# Side-chain replacements in a nanobody against acylphosphatase

The target is an acylphosphatase from the Terrabacteria group.

Target sequence: MEKIRKHIIFRGSVQGVGFRYTAYYAAQQYGVSGWVRNLYDGSVEAEFEGTQADIDSTVACIDNGRFIRIESMEVERIPTEGGSVFSIR

Starting nanobody, numbered sequentially along the chain: QLQLQESGPGLVKPSETLSLTCTVSGGSVSESYVRWGWIRQPPGKGLEWIGHIFSSRFKKYEPSLENRVTISVDTSKNQFSLKLSSVTAADTAVYYCARNDLRLGTTHRGQGTLVTVSS

The predicted pose of the binder on its target:
Amino acid sequence: MEKIRKHIIFRGSVQGVGFRYTAYYAAQQYGVSGWVRNLYDGSVEAEFEGTQADIDSTVACIDNGRFIRIESMEVERIPTEGGSVFSIR
Amino acid sequence: QLQLQESGPGLVKPSETLSLTCTVSGGSVSESYVRWGWIRQPPGKGLEWIGHIFSSRFKKYEPSLENRVTISVDTSKNQFSLKLSSVTAADTAVYYCARNDLRLGTTHRGQGTLVTVSS
């Protein structure tokens, strides 16, 4: 299956709630590469690279986090970069 | 144009299972970044979230209902469903199916269907 890359801004109750660690472990579970970071405005920014199904599984796993409340997402498909690492920035 | 239509029995006996289906038209239950869910409004009370399914696969339920609730998707019929087991009079409510679009930050509800739990 073809790998794609998504850039996503997550808004809601997403900082100070374990989001970045949840994203890291979810990405490891589904073989998704990329990165996640907090933004100054209280949102979380991420890039996920993998199959559509693996990215969707990663996002759903994050959404299932106990204190995480995603209210909206800004999603853009971007060119793939290749790689196997998911990092917290 | 997106439409959500609830269907199922309006009367359910105590201890039995409440079963509802939401038929989706003008959209797909397999759509990414969309939660398909059920909410209800008991008489004289506010709206209560029951649960949802995300990306046709990932289920989350209200903790107090978790042991009695199942939400399922039938992609071939473009439908999702609610089963709530062991019902009591406290489960009498108007039940709504809903689509929560995370890209738009919006929720679209069906018109709702009254389910009465009574002998």

All structures are predicted, and each effect comes from comparing modelled interfaces rather than from measurement.

## CDR2 and CDR3 against the target's helix and strand

Variant 1 makes two replacements in the starting nanobody, H52Y in CDR2 and L102N in CDR3. Upon these changes, the complex is predicted to form far less readily. In the start, binder H52 only grazes target D63, while binder L102 lies against target M73 and shares a backbone hydrogen bond with it. The variant cannot be placed reliably on the target. A polar asparagine may be a poor partner for methionine, or the tyrosine may crowd the interface. The start remains the current lead.

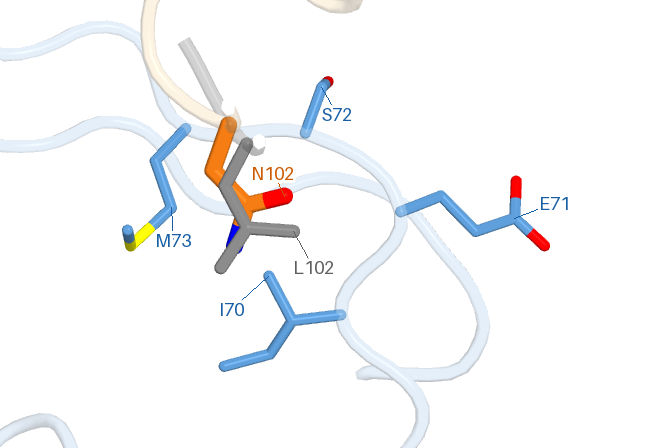
Binder L102N near target I70, E71, S72 and M73, with the old side chain in gray, the new one in orange and target residues in blue. In every panel, a dashed line is a polar contact in that particular model; the description keeps to bonds found in a majority of the models.

Variant 2 combines F54M in CDR2 with R103T in CDR3. Relative to the current lead, the pair seems to favor complex formation strongly in the prediction. Binder F54 rests on the target helix at V59, A60 and D63, and methionine keeps the contacts with A60 and D63. Binder R103 leans on target V75, whereas threonine only brushes M73 and V75.

The gains appear elsewhere: binder F58 meets target Y30, binder K60 bonds to the backbone of target G65, and binder L102 reaches target I70. A flexible methionine or a shorter residue at 103 may let the loops settle better. Both replacements are carried forward.

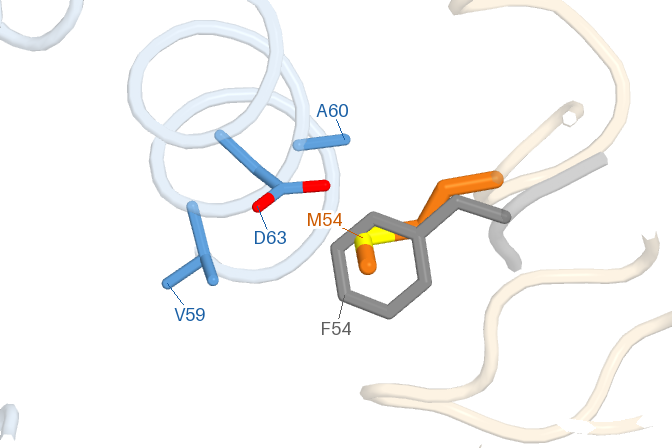
Binder F54M beside target V59, A60 and D63.

Variant 3 carries K60Q in CDR2, and the prediction flags it as probably tighter than the current lead. The lysine donates hydrogen bonds to the target backbone at D63, G65 and I68. Glutamine keeps the bond to D63 and adds one to target N64, while binder Y33 loses a bond to target D56. A neutral amide may be easier to accommodate at the end of the helix, though the contacts alone do not explain the gain. K60Q joins the current lead.

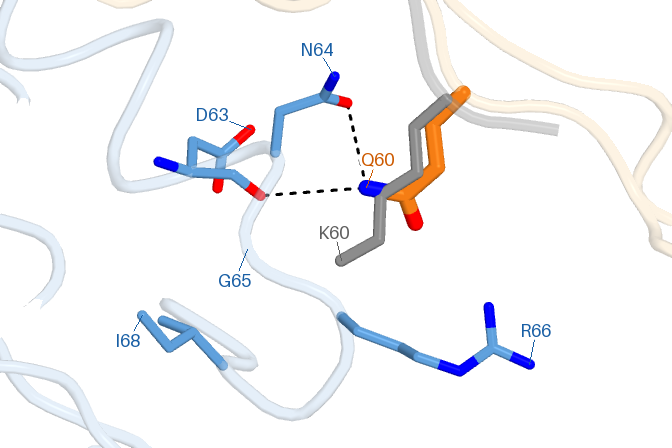
Binder K60Q with target D63, N64, G65, R66 and I68.

Variant 4 introduces R57W in CDR2. With this replacement, predicted binding comes out about equal to that of the current lead. The arginine hardly reaches target Y30, and tryptophan finds no lasting contact. A large aromatic ring offers little without a surface to cover, so this position appears peripheral. The current lead keeps R57.

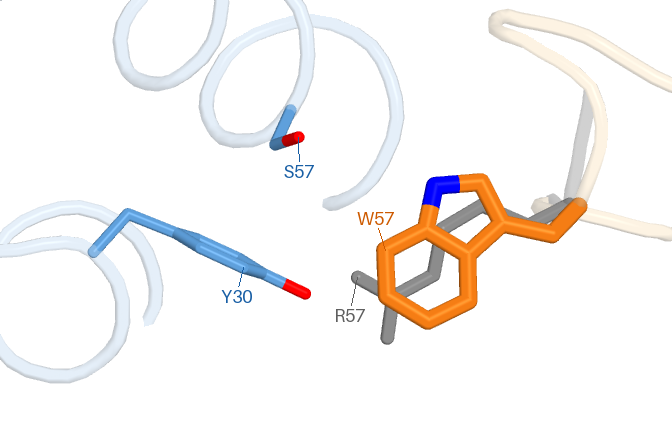
Binder R57W near target Y30 and S57.

## CDR1 and the target's aspartates

Variant 5 pairs S32H with R35I, both in CDR1. Upon these replacements, the modelled complex forms far less readily. In the current lead, S32 hydrogen-bonds to target D56, and R35 makes both a salt bridge with target D63 and a hydrogen bond to the backbone of target I70. The variant has no dependable bound arrangement. Isoleucine can supply neither of the arginine's interactions, which is a plausible cause, although the histidine may contribute. Neither replacement is kept.

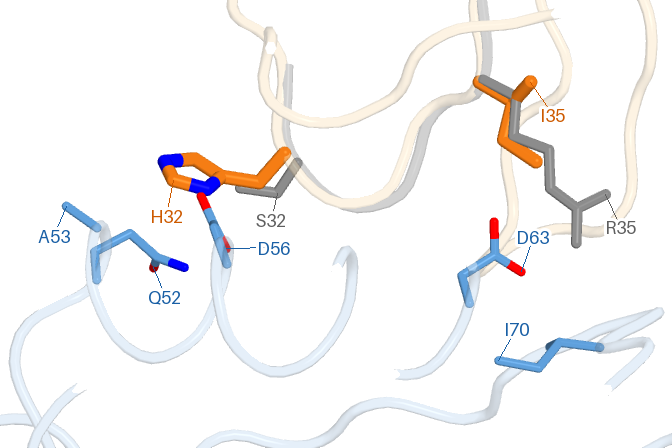
Binder R35I and S32H, laid onto the earlier design's pose, with target Q52, A53, D56, D63 and I70.

Variant 6 carries S32E alone. Relative to the current lead, it is predicted to disfavor complex formation strongly. Glutamate gains a salt bridge with target K6 and a hydrogen bond to target Q52, and binder Y33 and R57 gain bonds to target D56 and S57, respectively. However, the serine's bond to target D56 gives way to a close approach between two negative charges. That repulsion, perhaps together with the added bulk, seems to outweigh the new contacts. S32 stays.

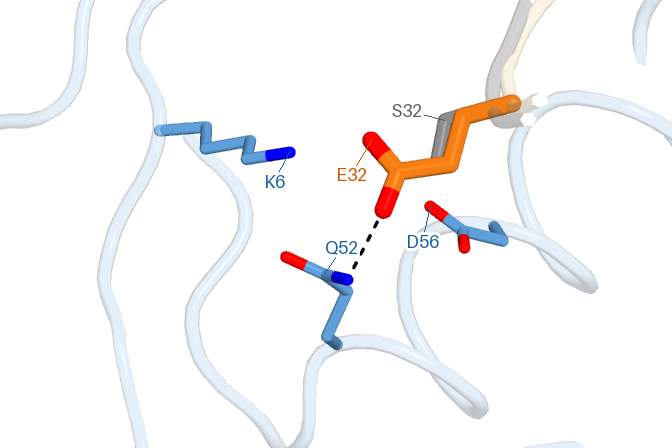
Binder S32E among target K6, Q52 and D56.

Variant 7 combines Y33F in CDR1 with M54L in CDR2, and is flagged in the prediction as probably looser than the current lead. Phenylalanine keeps the ring's contacts with target V59, M73 and V75 and also touches K6. Leucine, like methionine, covers target A60 and D63, but binder K59 loses its backbone hydrogen bond to target N64. The missing hydroxyl or the branched leucine could be responsible, and such similar contacts do not settle which. Both are set aside.

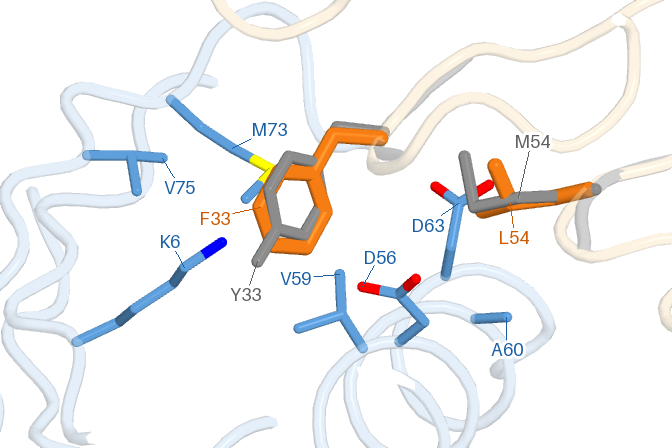
Binder Y33F and M54L with target K6, D56, V59, A60, D63, M73 and V75.

## The helix face around target D56 and A60

Variant 8 makes S55N in CDR2 and G105A in CDR3. With these, computed binding comes out stronger than for the current lead. Binder S55 only skims target D56 and A60, while the longer asparagine rests against D56 and hydrogen-bonds to target S57. Binder A105 lightly touches target E71 and S72, where glycine just reaches E71. Binder Y33 regains its bond to target D56, and binder Q60 loses its bond to target N64.

The asparagine's reach is the more visible explanation, but alanine could also help by stiffening CDR3. Both replacements enter the current lead.

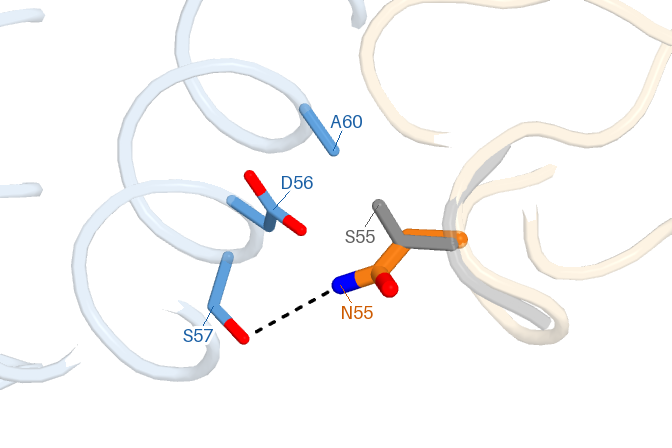
Binder S55N beside target D56, S57 and A60.

Variant 9 introduces R35Y and N55Y. Upon this double replacement, the complex is expected to form far less readily, and no reliable placement emerges. Tyrosine lacks the charge that pairs binder R35 with target D63, and it is much bulkier than the asparagine beside target D56 and S57. Both variants so far that remove R35 lose a dependable pose. This suggests an anchoring role, although neither changes R35 alone. The current lead stands.

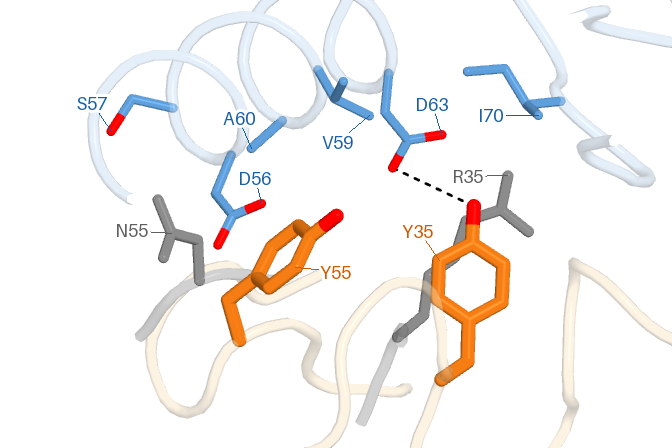
Binder N55Y and R35Y with target D56, S57, V59, A60, D63 and I70.

Variant 10 pairs N55L with K59S in CDR2. Relative to the current lead, these seem to leave modelled complex formation about unchanged. Leucine gives up the hydrogen bond to target S57 but lies against target D56 and A60, and binder Y33 also settles against D56. At binder position 59, the backbone bond to target N64 fades to a light touch. Added packing may offset the lost polar contacts. The pair is not carried forward.

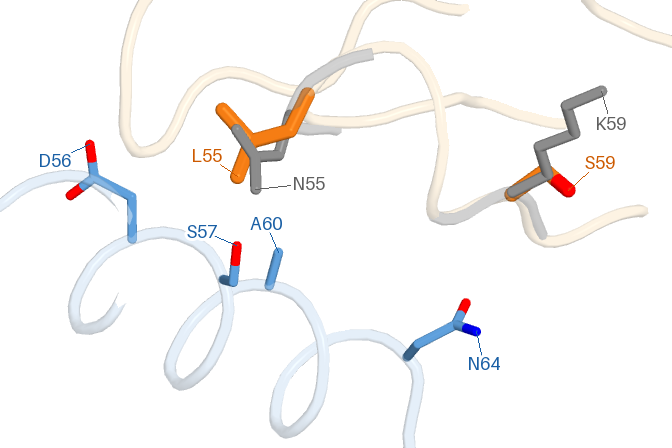
Binder N55L and K59S near target D56, S57, A60 and N64.

Variant 11 carries M54Y, flagged by the prediction as probably far looser than the current lead. Methionine covers target A60 and D63, whereas tyrosine sits over V59 and A60. Binder Y33 loses its hydrogen bonds to target K6 and D56, and binder N55 loses its bond to target S57. The rigid ring probably displaces its neighbors, which would fit the earlier gain when F54 is replaced as part of a pair. M54 stays.

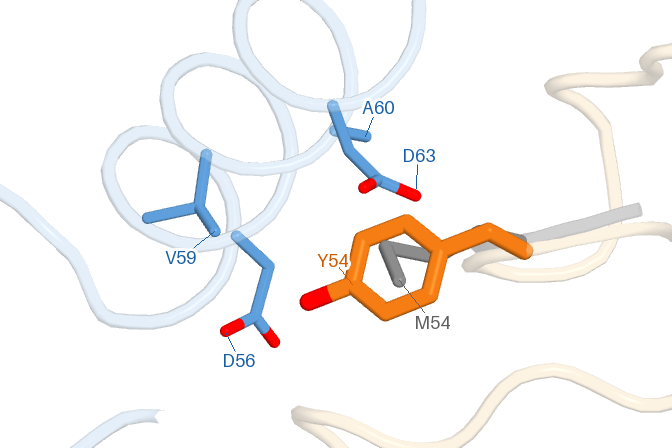
Binder M54Y with target D56, V59, A60 and D63.

## The strand at target V75 and the neighboring helix

Variant 12 combines S32Y with T103F. With these two rings, predicted binding comes out far weaker than for the current lead. Tyrosine presses against target Q52 and D56 without the serine's hydrogen bond, and phenylalanine makes fuller contact with target V75 than threonine does. Binder N55 gains a bond to target D56, but binder Y33 loses its bonds to target K6 and D56. Crowding at position 32 is a plausible cause, though T103F cannot be excluded. Neither is kept.

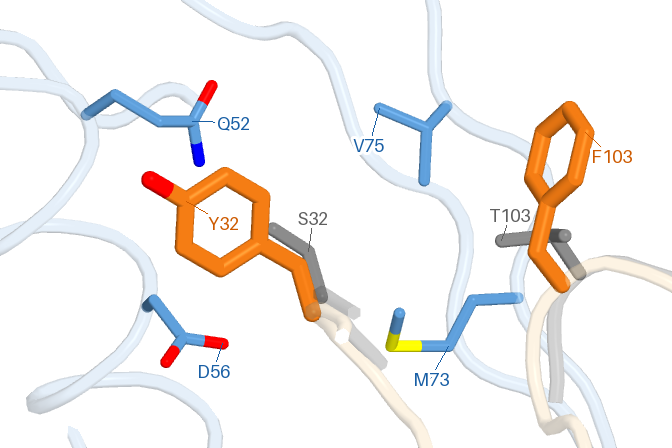
Binder S32Y and T103F with target Q52, D56, M73 and V75.

Variant 13 makes the single replacement T103V. Upon this change, the complex is predicted to form about as readily as before. Threonine and valine have similar shapes, and both make only glancing contact with target M73 and V75. The hydroxyl therefore seems to contribute little. The current lead retains T103.

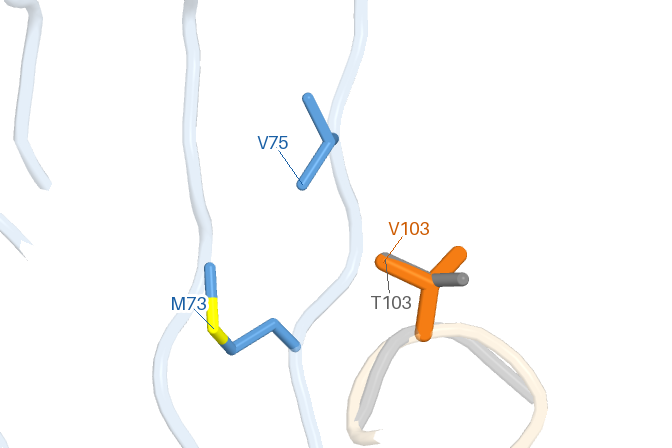
Binder T103V near target M73 and V75.

Variant 14 brings together S32H and N55L. Relative to the current lead, the pair is computed to disfavor complex formation. Histidine keeps a hydrogen bond to target D56 and lies against both Q52 and D56. Leucine still touches target D56 but cannot bond to S57. Binder Y33 gains packing against target D56, while binder M54 loses contact with target D63. Since N55L is tolerated alongside K59S, suspicion falls on the histidine's bulk, though it is not tested alone. The current lead is unchanged.

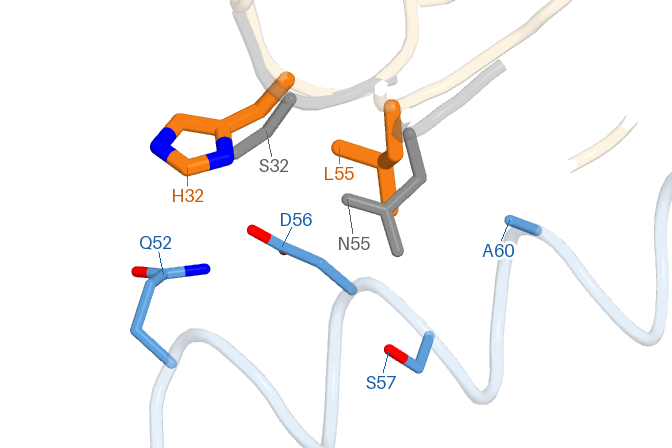
Binder N55L and S32H beside target Q52, D56, S57 and A60.

## Packing around target V59, A60 and C61

Variant 15 pairs M54N with T103W, and the prediction marks it as probably far looser than the current lead. Asparagine touches target A60 and bonds to its backbone, but lacks the methionine's contact with target D63. Tryptophan rests on target V75, which threonine only grazes. Meanwhile binder Y33 loses its own contact with V75, and binder N55 loses its bond to target S57. Either replacement could be disturbing the fit, and both are dropped.

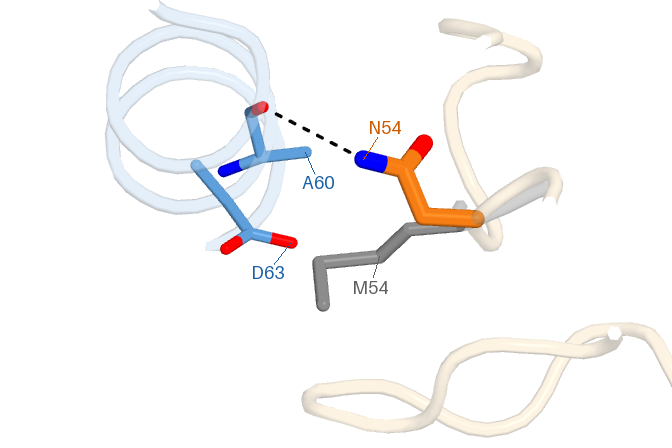
Binder M54N, from the variant that also carries T103W, with target A60 and D63.

Variant 16 carries M54N by itself. With this replacement, modelled binding comes out far weaker than for the current lead. Asparagine still touches target A60 and now hydrogen-bonds to target D63 instead of lying against it. A short polar side chain apparently cannot stand in for methionine's nonpolar surface. M54N is thus enough to produce a large predicted loss, which leaves the effect of T103W unknown. M54 is retained.

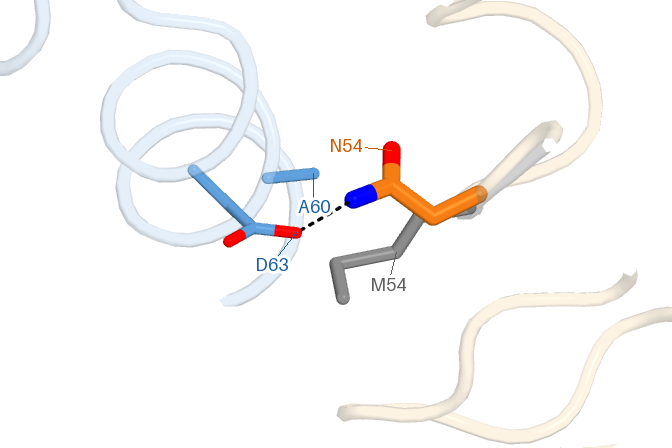
Binder M54N as a single replacement, with target A60 and D63.

Variant 17 combines F58V in CDR2 with T103V. Upon these replacements, the complex is expected to form less readily. Binder F58 covers target A60 and C61, while the smaller valine meets A60 and N64. Binder position 103 still only brushes target M73 and V75. Because T103V alone makes little difference, F58V is the likely cause, perhaps because valine covers less of the helix. The current lead stands.

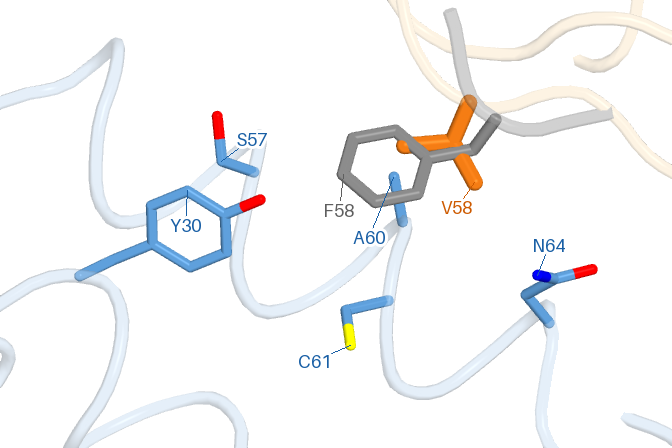
Binder F58V among target Y30, S57, A60, C61 and N64.

Variant 18 makes Y33H and F58R. Relative to the current lead, they seem to disfavor the predicted complex strongly. Histidine keeps the bond to target K6 and the contacts with V59 and M73, but loses the tyrosine's bond to D56 and its contact with V75. Arginine retains the phenylalanine's contacts with target A60 and C61, adds N64 and bonds to target Y30. Binder N55 loses its bond to target S57. A shorter ring at 33 and a charge on a largely nonpolar patch may both be costly. Neither replacement is kept.

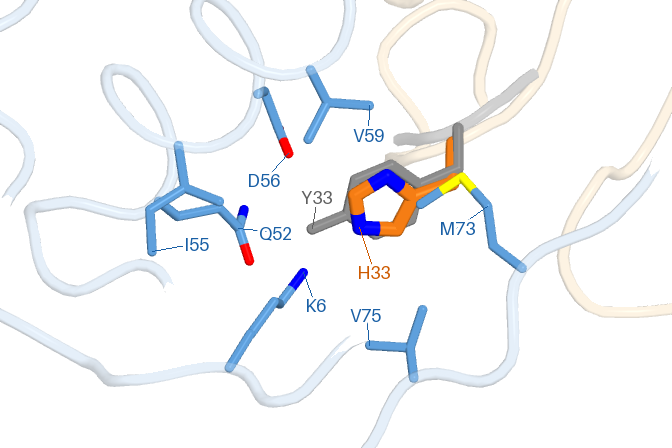
Binder Y33H with target K6, Q52, I55, D56, V59, M73 and V75.

## The interface as a whole

The best design overall is variant 8, which carries F54M, S55N, K60Q, R103T and G105A and is predicted to bind far better than the start.

Final sequence: QLQLQESGPGLVKPSETLSLTCTVSGGSVSESYVRWGWIRQPPGKGLEWIGHIMNSRFKQYEPSLENRVTISVDTSKNQFSLKLSSVTAADTAVYYCARNDLTLATTHRGQGTLVTVSS

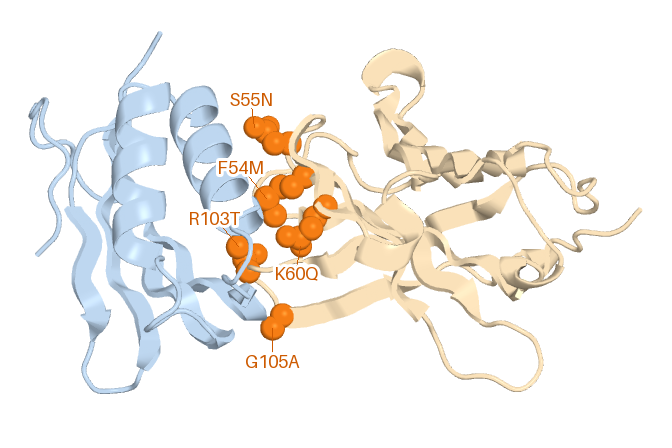
The final complex, with the target in pale blue, the binder in pale orange and the side chains that differ from the start as orange spheres.

In CDR1, the predictions favor a small hydrogen-bond donor at 32 facing target D56, and an arginine at 35 that engages target D63 and the I70 backbone. Between them, tyrosine at 33 covers target V59, M73 and V75 while bonding to K6 and D56. In CDR3, leucine at 102 lies against target I70 and M73 and pairs with the strand's backbone. The support for binder positions 33, 35 and 102 comes from contacts and paired replacements only.

In CDR2, the predictions favor a flexible, nonpolar methionine at 54 over target A60 and D63, and an aromatic ring at 58 over target A60 and C61. Asparagine at 55 suits target D56 and S57, and the backbone of binder K59 bonds to target N64, although N55L and K59S together are tolerated. Glutamine is preferred to lysine at binder position 60, for reasons the contacts leave unclear. Binder positions 57 and 103 make little contact and accept tryptophan and valine, respectively.

The predictions argue against a negative charge at binder position 32, and probably against bulk there too. They also disfavor tyrosine or asparagine at 54, and the combinations that remove R35, Y33, F58 or L102. On this target, an added hydrogen bond or salt bridge does not appear to compensate for adjacent like charges or lost nonpolar packing.